# Substitutions in a minibinder against a Mov34/MPN/PAD-1 family protein

The target is a Mov34/MPN/PAD-1 family protein from Myxococcia.

Target sequence: MSKHPTITPEALALLYAHARRDYPKECCGIVFGPKDSDLATRAQACRNIQDELHAEDPAQFPRDARTAYNFDAGDIFKLQKSLRGDEPAKIIYHSHANVGAYFSDTDQAAARMGDEPAYPVEYLVIDAQAHGVEGAVQFAWDAEAKSYVEVKRYG

Starting binder: MKKIKIIYNKKIPKHPKEIKILKKYIKEVLGDISDEEADLILKKKGKYDVERREFENGNVLIIIEKK

Co-folded model of the target and the binder:
Amino acid sequence: MSKHPTITPEALALLYAHARRDYPKECCGIVFGPKDSDLATRAQACRNIQDELHAEDPAQFPRDARTAYNFDAGDIFKLQKSLRGDEPAKIIYHSHANVGAYFSDTDQAAARMGDEPAYPVEYLVIDAQAHGVEGAVQFAWDAEAKSYVEVKRYG
Amino acid sequence: MKKIKIIYNKKIPKHPKEIKILKKYIKEVLGDISDEEADLILKKKGKYDVERREFENGNVLIIIEKK
Repeated sequence: MSKHPTITPEALALLYAHARRDYPKECCGIVFGPKDSDLATRAQACRNIQDELHAEDPAQFPRDARTAYNFDAGDIFKLQKSLRGDEPAKIIYHSHANVGAYFSDTDQAAARMGDEPAYPVEYLVIDAQAHGVEGAVQFAWDAEAKSYVEVKRYG
Repeated sequence: MKKIKIIYNKKIPKHPKEIKILKKYIKEVLGDISDEEADLILKKKGKYDVERREFENGNVLIIIEKK
């Protein structure tokens, strides 16, 4: 039996729609689900603030939203608030444009604090192409590897 | 006593709205505290022990525990 959250088809469809809408820019968001369930059921599309960060400080943020994402502080606090409730965040998602659904060194670095995961969530990367979404890959923290590793694929 | 963890990224541009959001979140998590108590927590003073750790990627961890 899988011990990783499973994104429901309804939620996944919303994530894919979000990725298509924002293509060729990266989208990002959060999927919540019932505390006592393996299901991730409620998608929250979030604003990717990366273009604003790049424009304001290109030295610190050399990439724009075509190849990077960042959440605004309000969405990160909403995620953290949910962890104490009955419908915790389970998945952080973002899309890649034209490069496939892999968890890059940049994604790994953003997801950790030292040798530990920053949040008790898994990550979904959506492979967005000009013609549509090709699929998505889910990554989870592996304490032995001290990094995120692939645990599920979605078509 | 409850140990509360709060995470944010300090590289995201600071503005009064962001500080207000952080303070609102502290009040929501701890409950029965005033704006003055929340301000004291941000200054690492008052009734709570506050540990702050910064990481190379800009993430900041704040741990709050009642004394």

All structures and outcomes here are computed predictions, not measurements.

## 1. Y25D and F55V

Binder Y25, in helix 1, lies against target F77, Q80, K81 and R84, hydrogen-bonding to R84 and the K81 backbone. Binder F55, in strand 2, covers target M113 and G114. Here Y25D and F55V are examined together. Predicted binding is greatly diminished, and the starting binder remains the baseline. No reliable pose emerges, plausibly because both patches lose their aromatic cover.

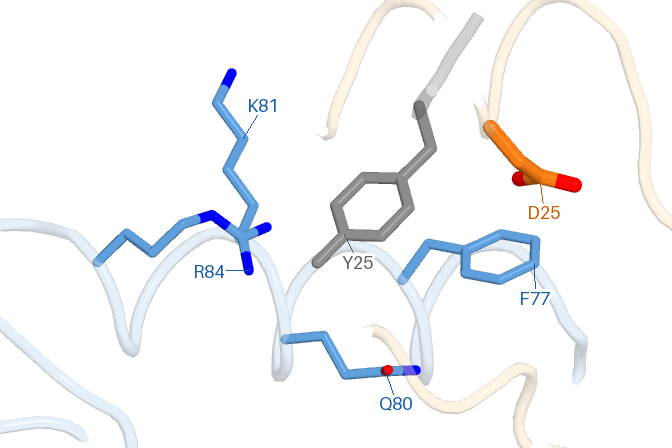
Y25D overlaid on the earlier pose, with the old side chain gray, the new one orange, and target F77, Q80, K81 and R84 blue. Each close-up shows one of several predicted models, with close polar atoms joined by dashes; some don't hold up in repeat predictions, and the text doesn't count them.

## 2. K5V and F55P

Binder K5, in strand 1, grazes target Q80, while F55 covers target M113 and G114. In silico, the K5V/F55P design's affinity falls far below the baseline. Its placement is uncertain; proline may disrupt strand 2 as well as removing the aromatic ring.

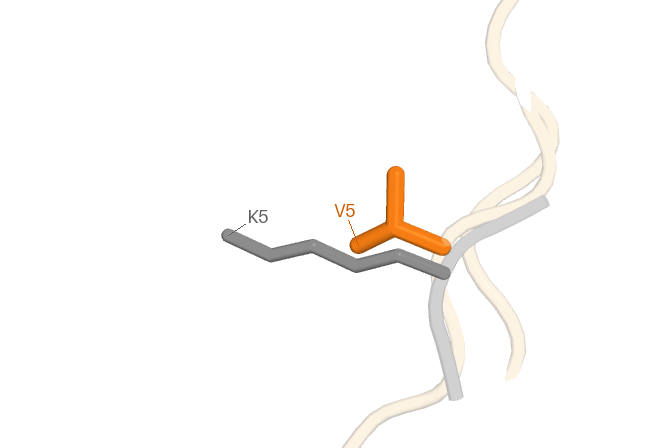
K5V overlaid on the earlier pose.

## 3. K11P and F55I

Binder loop residue K11 rests against target Q60, and F55 against target M113 and G114. Our model estimates that K11P with F55I sharply diminishes binding. No convincing complex forms. Proline may restrict the loop, or branched isoleucine may fit poorly where a flat ring sat.

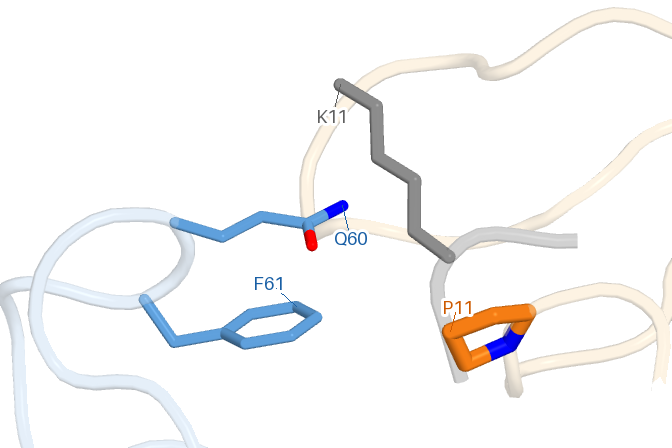
K11P beside target Q60 and F61.

## 4. F55W and N57Q

Near the binder's F55 contact with target M113 and G114, its loop residue N57 hydrogen-bonds to the backbone of target A109 and R112. Here F55W and N57Q are examined. Modelled binding is greatly diminished, with no dependable pose. Both substitutions keep similar chemistry but add size, suggesting limited room.

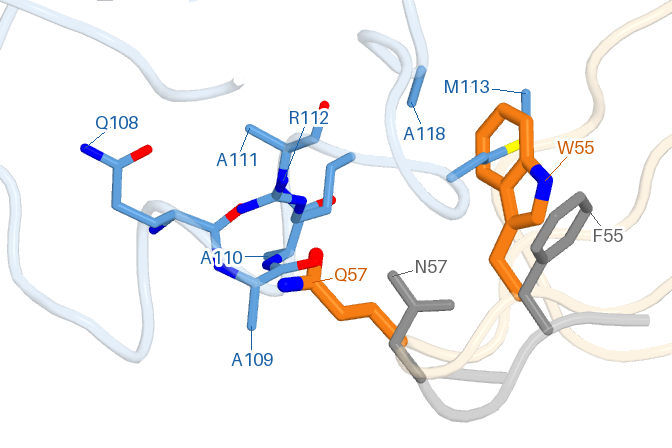
F55W and N57Q overlaid on the earlier pose, near target A109, R112 and M113.

## 5. E18H and I21L

In binder helix 1, E18 contacts target A73 and I21 contacts target F77. In silico, the E18H/I21L design's affinity improves, making it the new baseline. H18 only brushes target D72 and A73, while L21 keeps the F77 contact. Removing a negative charge near target D72 may help, as may leucine's shape; their effects are not separated.

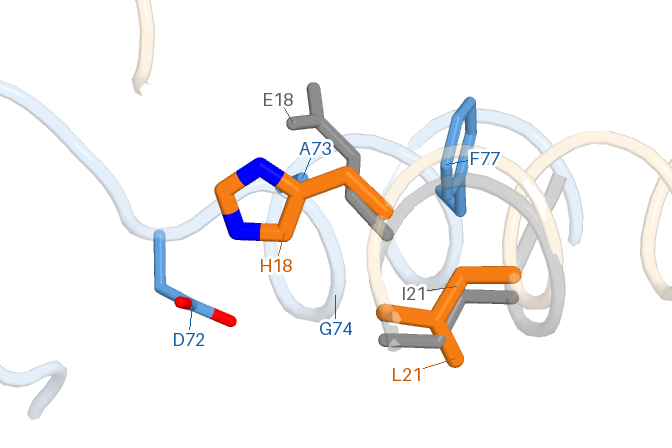
E18H and I21L beside target D72, A73, G74 and F77.

## 6. H15D

Binder loop residue H15 has no persistent target contact. Our model estimates that H15D leaves binding about the same, so the baseline stands. Aspartate also finds no lasting partner, which probably explains the indifference.

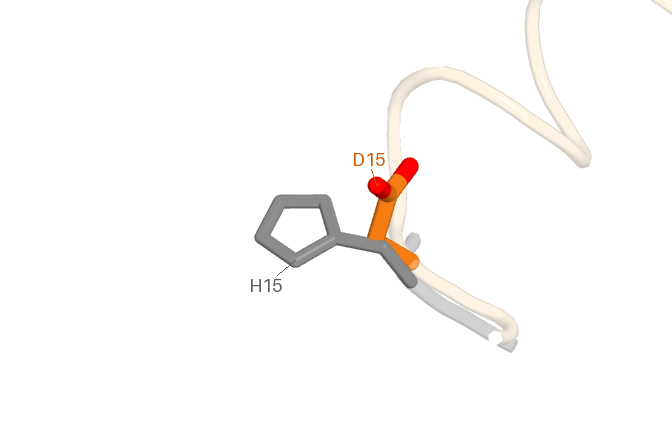
Close-up of H15D.

## 7. H15N and V29I

Binder H15 lacks a stable partner, while V29, in helix 1, leans on target R84. Here H15N and V29I are examined. Predicted binding is essentially unaffected, and neither is kept. N15 stays unengaged and I29 still meets target R84, so the extra methyl group apparently adds little.

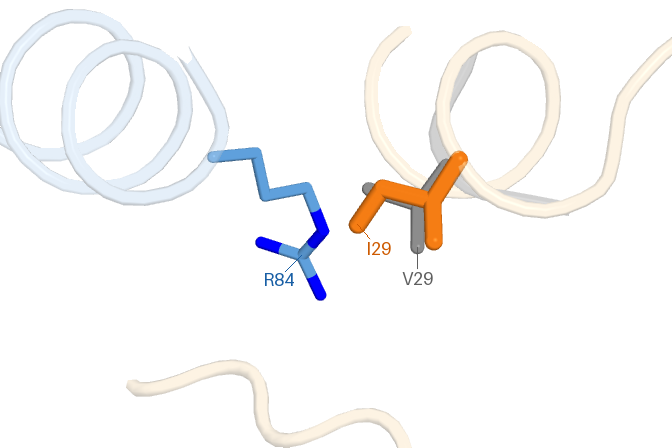
V29I beside target R84.

## 8. I7V and K11R

Binder I7, in strand 1, touches target M113 and Y119 and makes a backbone hydrogen bond to target Q80. Binder K11 contacts target Q60. In silico, the I7V/K11R design's affinity improves over the baseline, and both substitutions carry forward. Those contacts persist, while binder H15 now meets target D72 and binder Y25 hydrogen-bonds to the target's Q80 backbone. The binder may settle differently, though neither substitution can be credited alone.

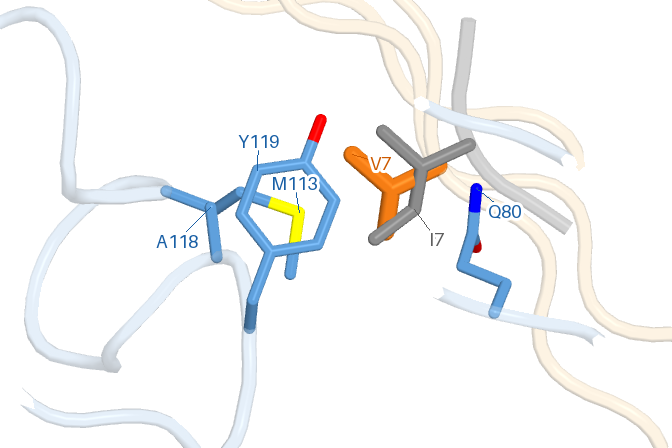
I7V beside target Q80, M113, A118 and Y119.

## 9. I4E and E28N

Binder I4, in strand 1, lies against target R84, and E28, in helix 1, forms a salt bridge with target K81. Our model estimates that I4E with E28N diminishes binding. E4 only skims target R84, and N28 skims target K81 and R84. Binder H15 loses target D72, and binder N57 loses its bond to target R112. The missing salt bridge and nonpolar packing are likely causes.

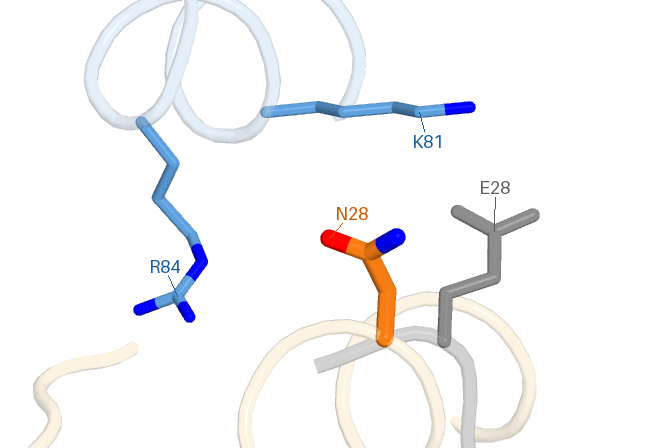
E28N beside target K81 and R84.

## 10. V7L and Y25N

Binder V7 contacts target Q80, M113 and Y119, while Y25 spans target F77, Q80 and K81. Here V7L and Y25N are examined. Computed binding is greatly diminished, and no clear pose results. Asparagine probably cannot replace tyrosine's broad surface, and leucine may suit the strand less than valine.

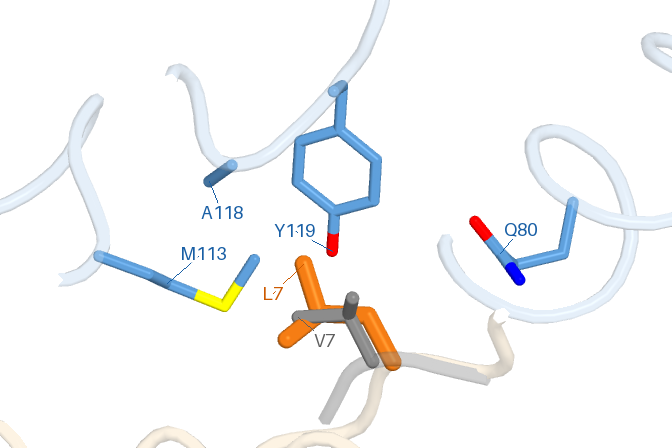
V7L beside target Q80, M113, A118 and Y119.

## 11. R11M and F55L

Binder R11 contacts target Q60, and F55 covers target M113 and G114. In silico, the R11M/F55L design's affinity declines steeply from the baseline. The binder cannot be placed reliably. Hydrophobicity alone may be insufficient at position 55, although losing the loop's charge could also matter.

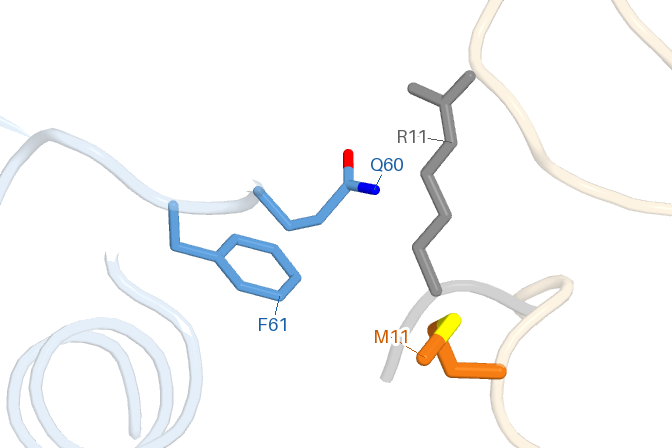
R11M overlaid on the earlier pose, near target Q60 and F61.

## 12. Y25L and F55M

Binder Y25 lies along target F77, Q80 and K81, and F55 over target M113 and G114. Our model estimates that Y25L with F55M severely diminishes binding. No trustworthy pose remains despite both replacements being hydrophobic, suggesting that ring shape matters at one or both sites.

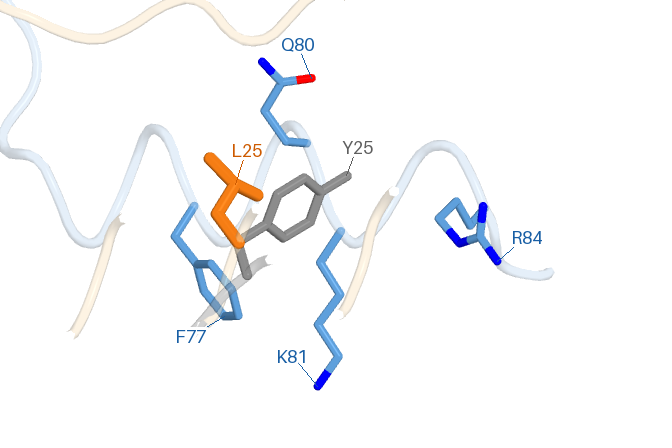
Y25L beside target F77, Q80, K81 and R84.

## 13. I12L and F55W

Binder loop residue I12 touches target L53 and N70, while F55 touches target M113 and G114. Here I12L and F55W are examined. Predicted binding is greatly diminished. L12 retains only target N70, and W55 only target M113. Binder H15 loses target D72, and binder N57 loses its bond to target R112. The bulkier tryptophan may displace the neighboring loop, though I12L may share responsibility.

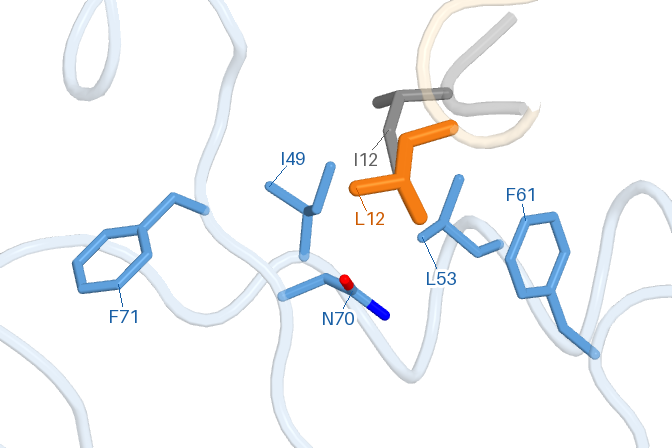
I12L beside target I49, L53, F61, N70 and F71.

## 14. I4R and L22F

Binder I4 contacts target R84, and L22, in helix 1, contacts target F77. In silico, the I4R/L22F design's affinity drops far below the baseline. Its pose is unresolved; arginine may repel target R84, and phenylalanine may crowd target F77.

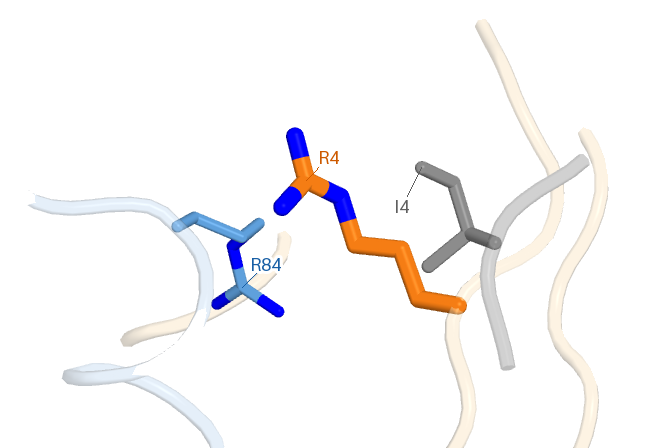
I4R beside target R84.

## 15. Y8F and V29Y

Binder Y8, in strand 1, meets target F77, and V29 meets target R84. Our model estimates that Y8F with V29Y strongly diminishes binding, leaving no credible pose. Position 29 tolerates isoleucine in design 7, but tyrosine may be too large. Losing the Y8 hydroxyl could also contribute.

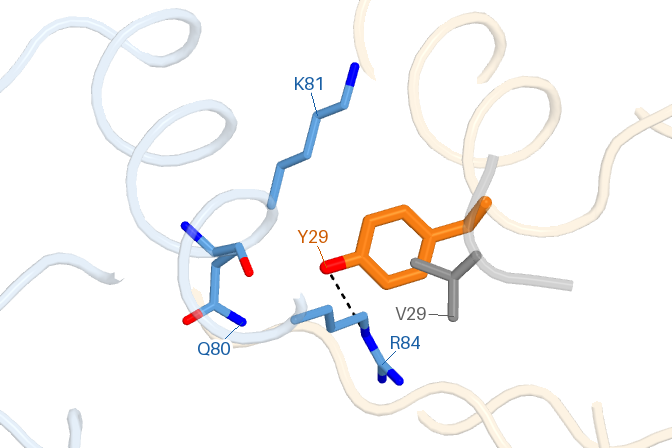
V29Y beside target Q80, K81 and R84.

## 16. P13Y

Binder loop residue P13 has no consistent target contact in the baseline. Here P13Y is examined. Predicted binding is greatly enhanced, and the substitution is kept. Y13 nestles against target F71, D72, A73 and I76 and hydrogen-bonds to the F71 backbone. Binder K14 gains a salt bridge with target D57, while binder H15 leaves target D72 to pack and hydrogen-bond with target E56. Tyrosine appears to fill an underused patch, and removing proline may let the loop reposition.

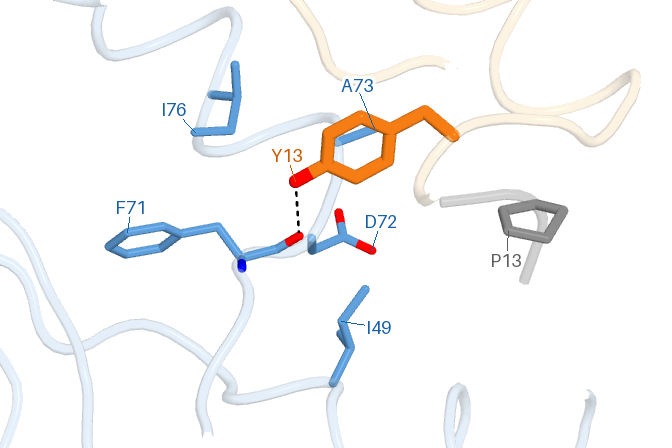
P13Y beside target I49, F71, D72, A73 and I76, with the old binder overlaid on the new pose.

## Final design

Design 16 is the best overall, with predicted binding far better than the start. It carries I7V, K11R, P13Y, E18H and I21L.

Final sequence: MKKIKIVYNKRIYKHPKHIKLLKKYIKEVLGDISDEEADLILKKKGKYDVERREFENGNVLIIIEKK

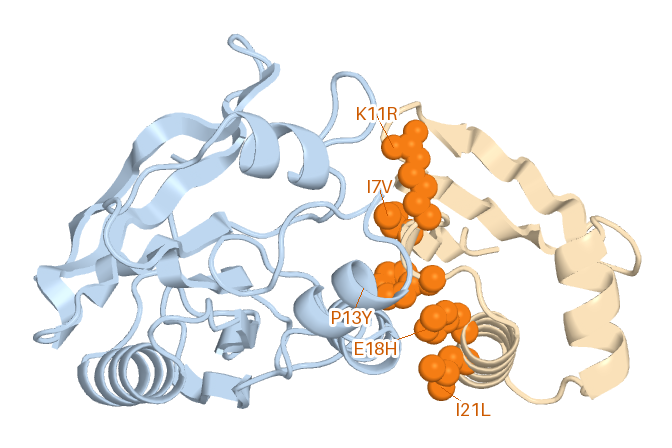
The final complex, with the target pale blue, the binder pale orange and substituted side chains as orange spheres.

## What this target wants

The predictions favor aromatic side chains at three binder positions: tyrosine at 13 against target F71 through A73 and I76, tyrosine at 25 along the target's F77 helix, and phenylalanine at 55 over target M113 and G114. Only Y13's benefit is isolated. Every design replacing Y25 or F55 fares far worse, but each carries a second substitution.

Around these, the favored binder surrounds target F77 with Y8, L21 and L22, and places compact nonpolar residues at 7, against target M113 and Y119, and at 29, against target R84. Binder K14 and E28 complement the charges of target D57 and K81, binder H15 hydrogen-bonds to target E56, and binder N57 and N59 bond to the target backbone around A109 through R112.

With the same caution about paired substitutions, the predictions argue against replacing Y25 or F55, even with other hydrophobic residues, adding large rings at 22 or 29, placing a charge at 4, or removing the charge at 28.